# Substitutions in a minibinder against a Roseiflexus Mrr domain-containing protein

Target, a type IV restriction endonuclease Mrr domain-containing protein from Roseiflexus: MVKRSKPPDFERMAREAGYRITGIEQLRSNRWLLTLSDGNGRTVLVLAQARSLIGSADVQDLWELVRLRNPATGILLALDGSFSPTAHHTCAELRDQRLHLCTSLPSAAISAVEQSSANGAFASSR

Starting 65-residue minibinder: HYYIYRYFRRRMLYLFRRYRRRRQAQQQDDDPDANEEDAEDADDFLALLIRELLQKYRRALRAHA

Predicted starting complex, target first:
């Protein structure tokens, strides 16, 4: 069992953005893997890191996990720090639309609405 | 079975190769992104990825049987 320092308030962060946490795994004292569900049952995978500088290797870690789990979205979340230029370059070079580098969780409500429209809601409205 | 095995074996070897090279680079060359405690991060994350891949492999075998 990984010995935890006190984690960030992920429950509050997810609730305020409109997600439900379906899984949380602490990988190290400053790294967590969150599995979130949006309002449409889409899976959002979050690699949250409390590091001052988040680099290219962190982006690649998320990408490999996204390739395995195939979530709708993969987020590298900077809790206390910033992304290096090489992190941004790596993310852009991977050209995987599922990857996002964020300093806060994006709103689930906006994503859920756009996903429904993209899936042909225009044609049927239901 | 042999096609599923070959596919997952190649994915596993890829992960081992990629993370071993990353771990060696982090120990020998201190890049600007400096993840020095991160040699252990590479080992830990590789273990996570292998666990995930083996779980997918087991599911694929059962679905194919």

## The site

The target presented a helical face, including A57, D58, Q60, D61, E64, L65 and R67 to R69, beside strands bearing E25, L27, R28 and R31 and a loop bearing R51. Binder helix 1 lay along the helical face, while helix 2 spanned both it and the strands.

All structures and binding outcomes were computed, and none was measured. Each mutant was compared with the parent, meaning the best design up to that point. Substitutions always refer to the binder.

## The charged surface around target D58 and E64

With Y14->R, A34->Q and D41->Q swapped in, the binder was predicted to bind more strongly. Binder D41 had formed salt bridges with target R28 and R51, whereas Q41 packed against target R28 and R31 and hydrogen-bonded to D58. A neutral amide may suit this meeting point of opposite charges. Binder R14 gave up the tyrosine's hydrogen bond and packing with target E64, and Q34 only grazed target R51. No single substitution could be credited, and the mutant became the parent.

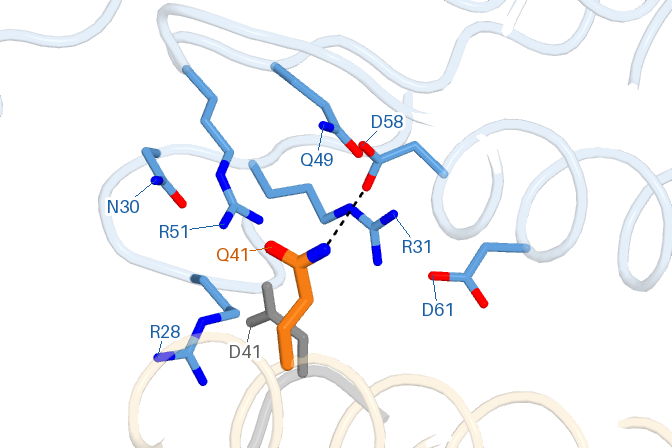
D41->Q near target R28, R31, R51 and D58, with the old side chain gray, the new one orange and target residues blue. The close-ups each come from a single predicted structure, whose polar contacts are dashed; the text counts only contacts that most of the models share.

The pair R18->V and D33->E was a probable improvement in modelled binding. Binder R18 had paired with target E64 while lying near the like-charged R67. Valine merely brushed target Q60 and E64, and binder R14 took over the salt bridge. Position 33 had no lasting contact in either form. Less crowding of positive charge may have helped, and both substitutions were carried forward.

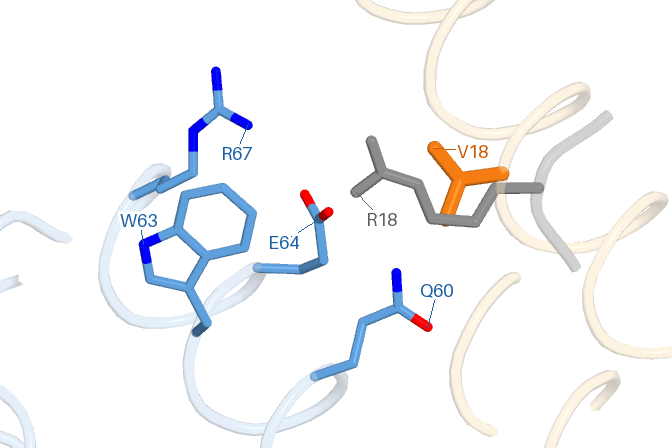
R18->V beside target Q60, W63, E64 and R67.

Computationally, the mutant carrying R14->E, E37->Y, Q41->E and E52->R bound far less favorably than the parent. Binder E14 switched its salt bridge from target E64 to R67, and Y37 reached target R51, A57 and D61. Binder E41 paired with target R31 and R51 but lay near acidic D58, while R52 paired with target E25 but lay near R69, the glutamate's former partner. These like-charge approaches may have outweighed the new pairs. The pose also shifted, and binder L49 and K56 came off target L68.

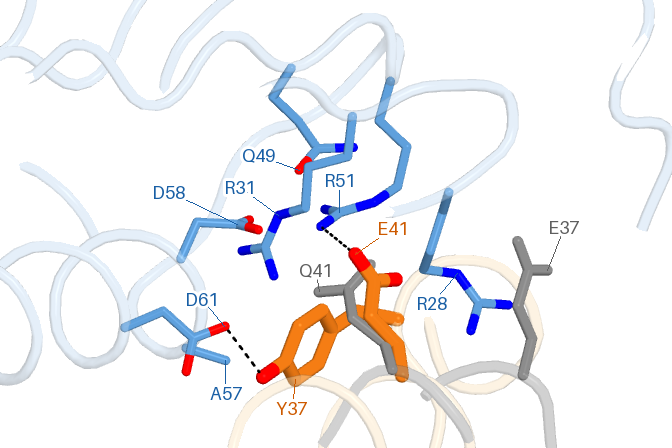
Q41->E and E37->Y among target R28, R31, R51, A57, D58 and D61.

Introducing L15->K, V18->H, Y19->H and Q41->Y gave a much weaker predicted binder. Binder K15 added a salt bridge to target E64 and H18 hydrogen-bonded to target D61, but H19 lost the tyrosine's bond to D61. Binder Y41 packed on target L27, R28 and R31 without the bond to D58, and R22 released the backbone of target A57. The new contacts apparently did not compensate for these lost hydrogen bonds.

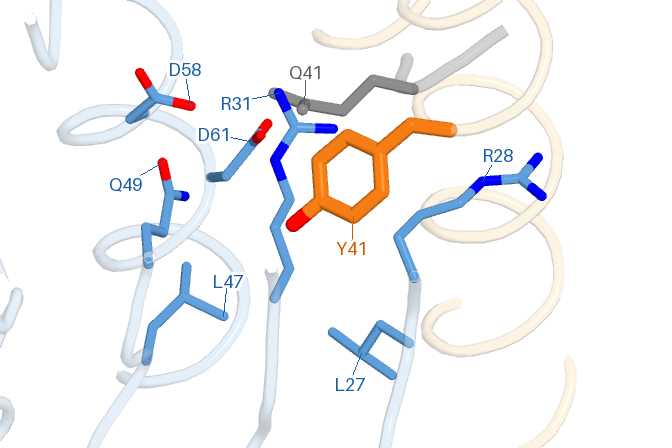
Q41->Y near target L27, R28, R31 and D58.

## Target D61 and the adjoining leucines

The combination R11->Q, Y19->H, D38->F and F45->W probably impaired binding in the model. Binder W45 kept the phenylalanine's packing on target L27, L47, D61 and L65 and added a bond to the D61 backbone, and Q11 bonded to target R67. However, binder F38 replaced a salt bridge to target R51 with packing, and H19 again failed to engage target D61. Binder L15 also left target E64 and R22 lost its bond to target A57, suggesting a loosened helix 1.

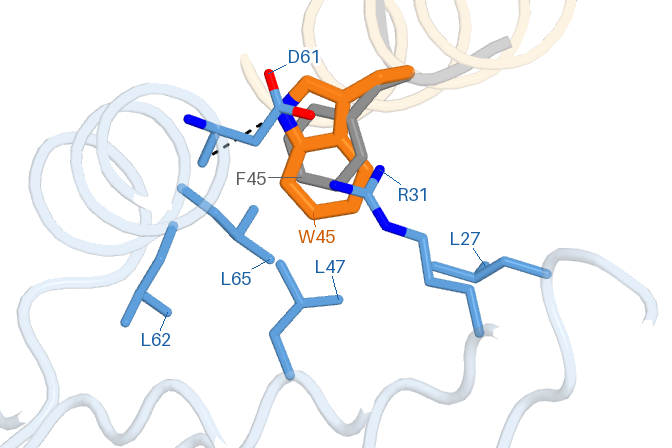
F45->W against target L27, L47, D61 and L65.

In the calculations, the mutant with R11->M, R22->Y and K56->Y bound much less well than the parent. Binder R22 had packed on target A57, bonded to its backbone and formed a salt bridge with D61. Tyrosine, lacking the charge, barely reached D61. Binder Y56 lost the lysine's packing and backbone bond at target L68, although M11 now packed there. Polar anchors on both helices were thus removed together, a plausible cause of the decline.

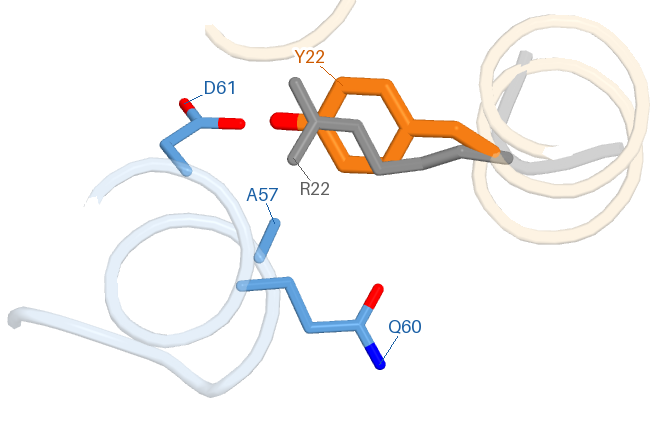
R22->Y beside target A57, Q60 and D61.

Swapping in D38->V and L48->R left predicted binding about equal to the parent's. Binder V38 lost the salt bridge to target R51. Binder R48 still packed on target L27, as an arginine's aliphatic stem can, and took over the pairing with target E25 from binder R51, though close to the like-charged target R69. Gains and losses may have cancelled, and the parent was retained.

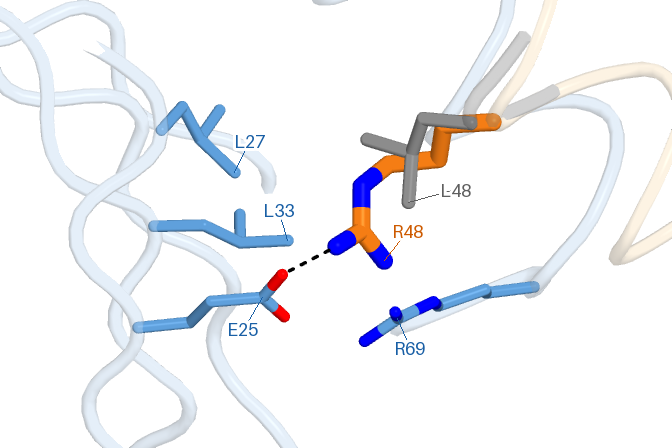
L48->R near target E25, L27, L33 and R69.

Together, R14->F, D44->N, F45->M and L53->I were a probable setback for computed binding. Binder F14 lost the salt bridge to target E64, and N44 exchanged the one to target R28 for packing and a bond to the L27 backbone. Binder M45 touched target D61 and L65 but no longer L27 or L47, while I53 kept the packing on target L68. The lost charge pairs offered one explanation.

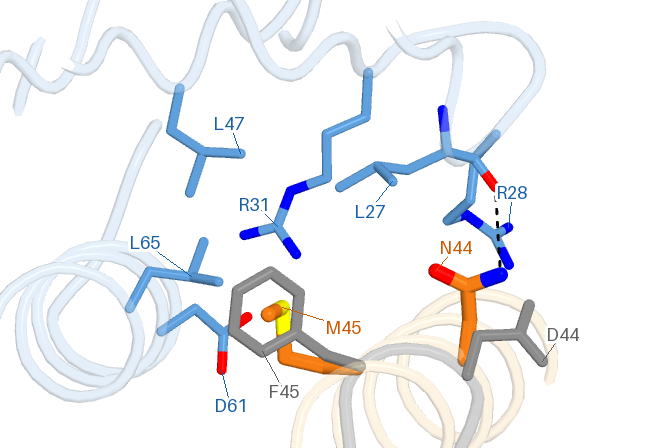
F45->M and D44->N near target L27, R28, L47, D61 and L65.

Modelled binding of the mutant carrying R11->P, Y19->F, R21->N and L53->G compared very poorly with the parent's. Binder F19 lacked the hydroxyl for bonding to target D61, and G53 had no side chain to lay on target L68. Binder P11 lost the arginine's faint contacts, and N21 only skimmed target Q60. Proline and glycine also tend to destabilize helices, which may have compounded these losses.

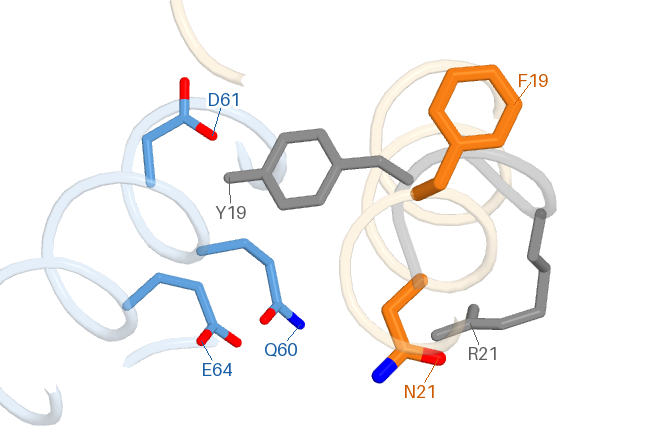
Y19->F and R21->N facing target Q60, D61 and E64.

## The hydrophobic patch and target R69

With Q24->E, F45->M and E52->D in place, the binder was expected to bind much as the parent did, and the mutant was not adopted. Position 24 stayed out of contact, and binder D52 preserved the salt bridge to target R69. Binder M45 again gave up target L27 and L47, suggesting that the phenylalanine's broad packing was dispensable and that the earlier methionine mutant had suffered from its other substitutions.

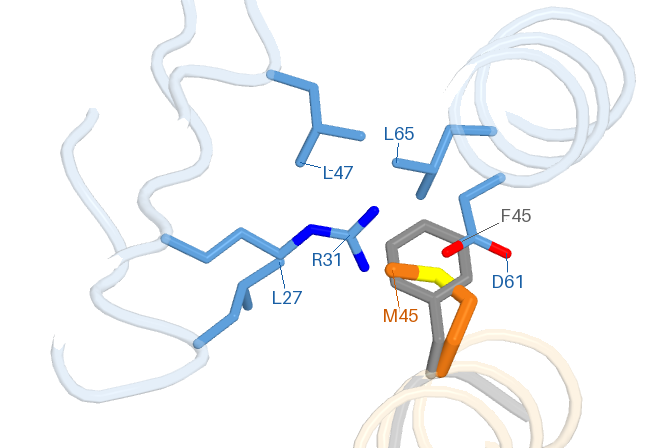
F45->M among target L27, R31, L47, D61 and L65.

The pair R11->E and E52->N was a probable wash in predicted affinity, so the parent stood. Binder E11, replacing a marginal arginine contact, paired with target R67 but approached acidic E64. Binder N52 held target R69 by a hydrogen bond instead of a salt bridge, implying that a negative charge was not essential there.

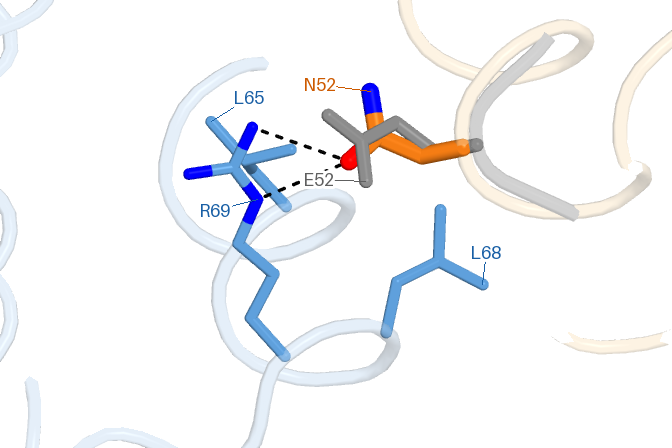
E52->N beside target L65, L68 and R69.

Computationally, the mutant with V18->K and F45->Y bound comparably to the parent, which was kept. Binder K18 went from the valine's glancing contact to a hydrogen bond with target Q60 and a salt bridge with E64. Binder Y45 traded packing on target L47 and L65 for R31 and bonded to the D61 backbone. The added polar contacts brought no net gain, perhaps because burying polar groups costs them their hydration.

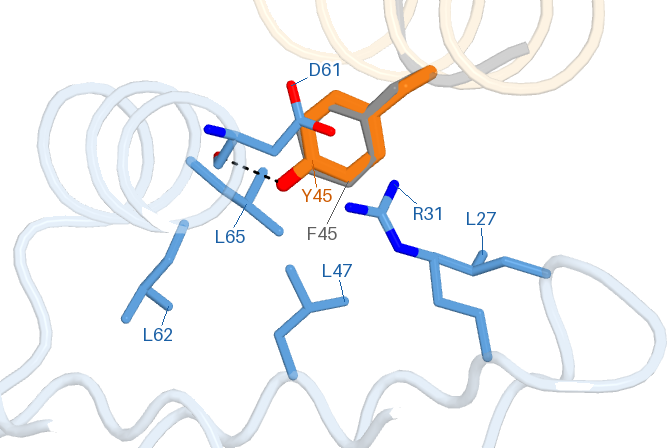
F45->Y among target L27, R31, L47, D61 and L65.

## Target A57, D61 and the strands

Introducing R22->Y and F45->V produced a far weaker binder in the prediction. Binder Y22 rested on target Q60 in place of A57 and D61, and binder R23 picked up the D61 salt bridge without rescuing the mutant. Binder V45 reached only target D61 and L65, while Q41 lost target D58 and L48 lost target L27. Methionine at 45 had been tolerated with the same reduced packing, so suspicion fell more on the loss of R22, although valine also favors helices less.

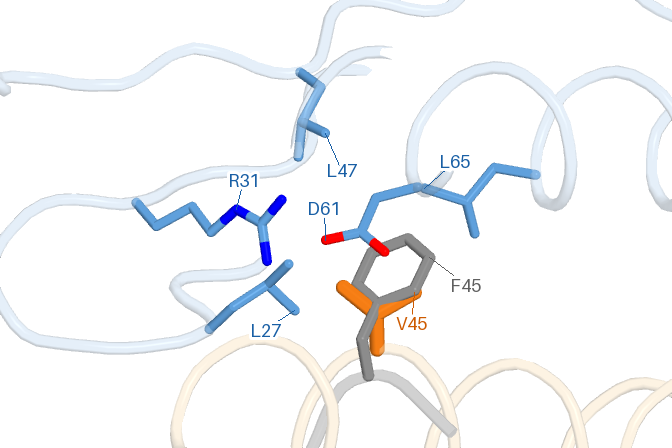
F45->V near target L27, L47, D61 and L65.

The set R22->N, Q41->R, F45->Y and L49->K was a severe impairment of predicted binding. No reliable pose emerged, so new contacts could not be assigned. Judging from the parent, the mutant lost the R22 anchor, put a positive charge beside target R28 and R31, and placed lysine where binder L49 had packed on target E64, L65 and L68. Any of these could have contributed.

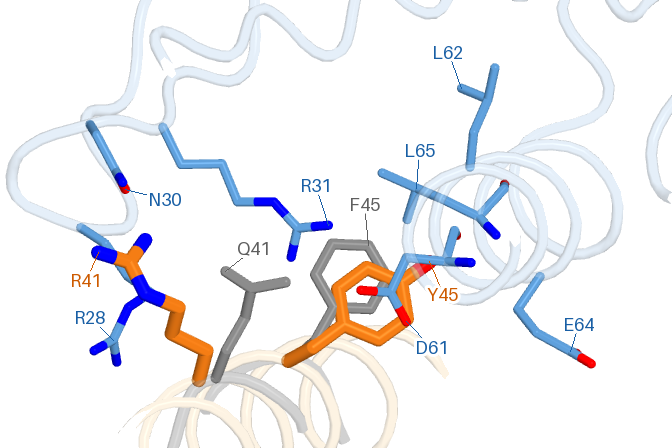
F45->Y and Q41->R, with the mutant overlaid on the parent's pose, near target R28, R31, D61 and L65.

By computation, the mutant carrying R11->H, R22->F, E40->D and L53->A bound far worse than the parent. Binder F22 only grazed target Q60, abandoning A57 and D61, and D40 held target R28 through its own backbone instead of a salt bridge. Binder H11 and A53 scarcely reached target L68, and L49 and K56 stopped packing on it. Losing the R22 anchor while uncovering this leucine was a likely cause.

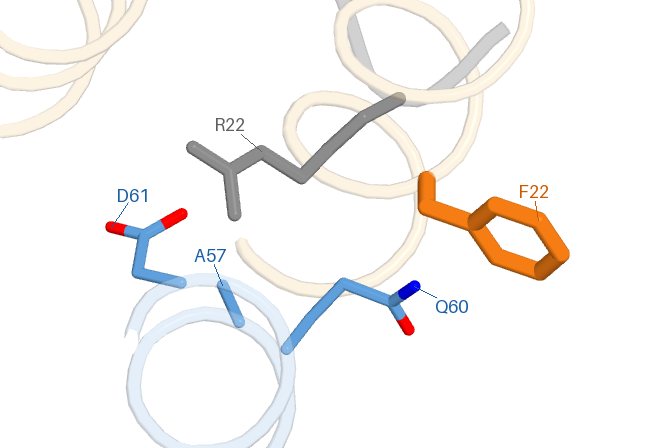
R22->F beside target A57, Q60 and D61.

Swapping in L15->A, R21->K, Q34->N and Q41->Y weakened predicted binding. Binder A15 no longer reached target E64, and Y41 again packed on the strands without bonding to target D58. Neither K21 nor N34 made lasting contact. The pose moved, and although binder Y19 gained packing, R14 lost target E64 and R22 its bond to target A57. Positions 15 and 41 may therefore have helped to seat the helices.

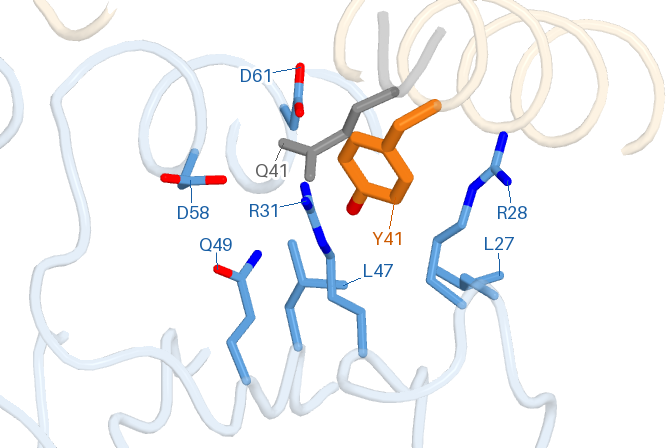
Q41->Y against target L27, R28 and R31, near D58.

The combination R14->Q, E40->L, F45->Y and K56->A amounted to a large loss in modelled binding. Binder Q14 and L40 gave up salt bridges to target E64 and R28, respectively, although binder E37 took up R28. Binder A56 lost all contact with target L68, and L15 slipped off target E64. Binder Y45 bonded to the target D61 backbone as it had when tolerated earlier, so the losses at E64 and L68 seemed likelier causes.

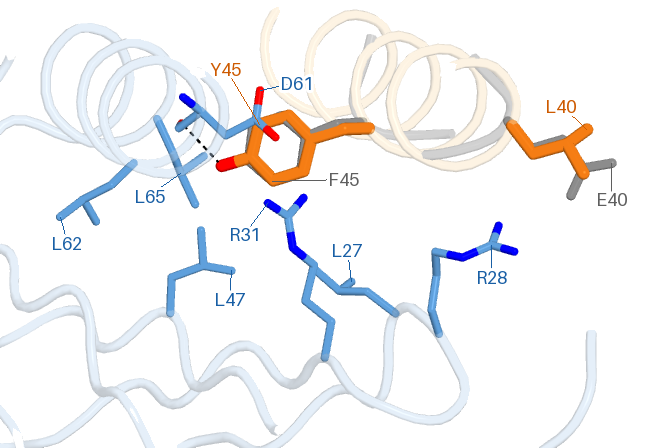
F45->Y and E40->L near target L27, R28, L47 and D61.

Computationally, the mutant carrying Y5->R, E40->A, F45->S and E52->I bound more favorably than the parent. Binder S45 replaced aromatic packing with hydrogen bonds to target R31 and D61, suggesting that a small hydroxyl suited this charged edge of the leucine patch. Binder I52 exchanged the salt bridge to target R69 for packing on L68 and R69, and L48 extended onto target L65, so hydrophobic contact was partly redistributed. Binder A40 held target R28 by a backbone hydrogen bond instead of a salt bridge, and position 5 remained off the interface. All four were carried forward, with their individual effects unresolved.

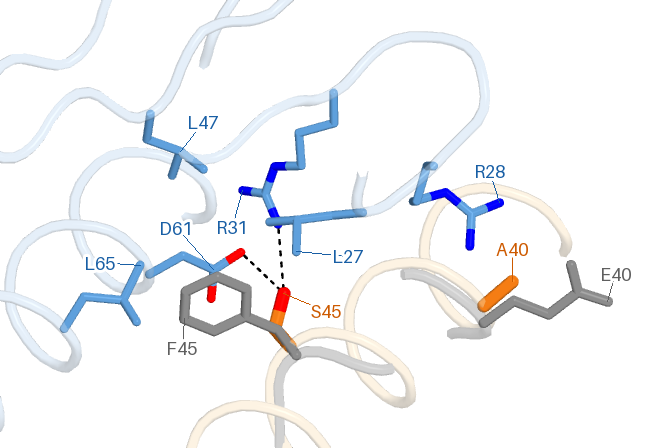
F45->S and E40->A near target L27, R28, R31, D61 and L65.

## The complete interface

This last mutant was the best overall, with a confidently modelled interface and far better predicted binding than the start. It carried Y5->R, Y14->R, R18->V, D33->E, A34->Q, E40->A, D41->Q, F45->S and E52->I.

Final sequence: HYYIRRYFRRRMLRLFRVYRRRRQAQQQDDDPEQNEEDAAQADDSLALLIRILLQKYRRALRAHA

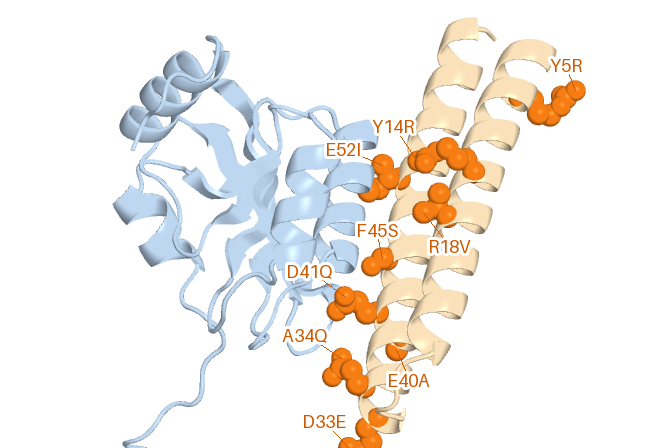
The final complex, with the target pale blue, the binder pale orange and side chains differing from the start as orange spheres.

Because substitutions always came in groups, the preferences at each position were inferred. On binder helix 1, the predictions favored arginine at 22 for target A57 and D61, the tyrosine hydroxyl at 19 for D61, and leucine at 15 with arginine at 14 for E64. On helix 2, they favored a neutral amide at 41 between target R28, R31 and D58, and acids at 38 and 44 facing target R51 and R28. Aliphatic side chains at 48, 49 and 52 covered target L27, L65 and L68, with lysine at 56 bonding to the L68 backbone. Position 45 needed no aromatic ring and held serine in the best design, while position 52 also accepted acids or asparagine.

The predictions disfavored mutants that replaced binder R22, Y19 or Q41, truncated L15, L53 or K56, or introduced proline or glycine into the helices. Extra salt bridges were no assurance of better predicted binding, particularly where the new charge also lay beside a like charge on the target.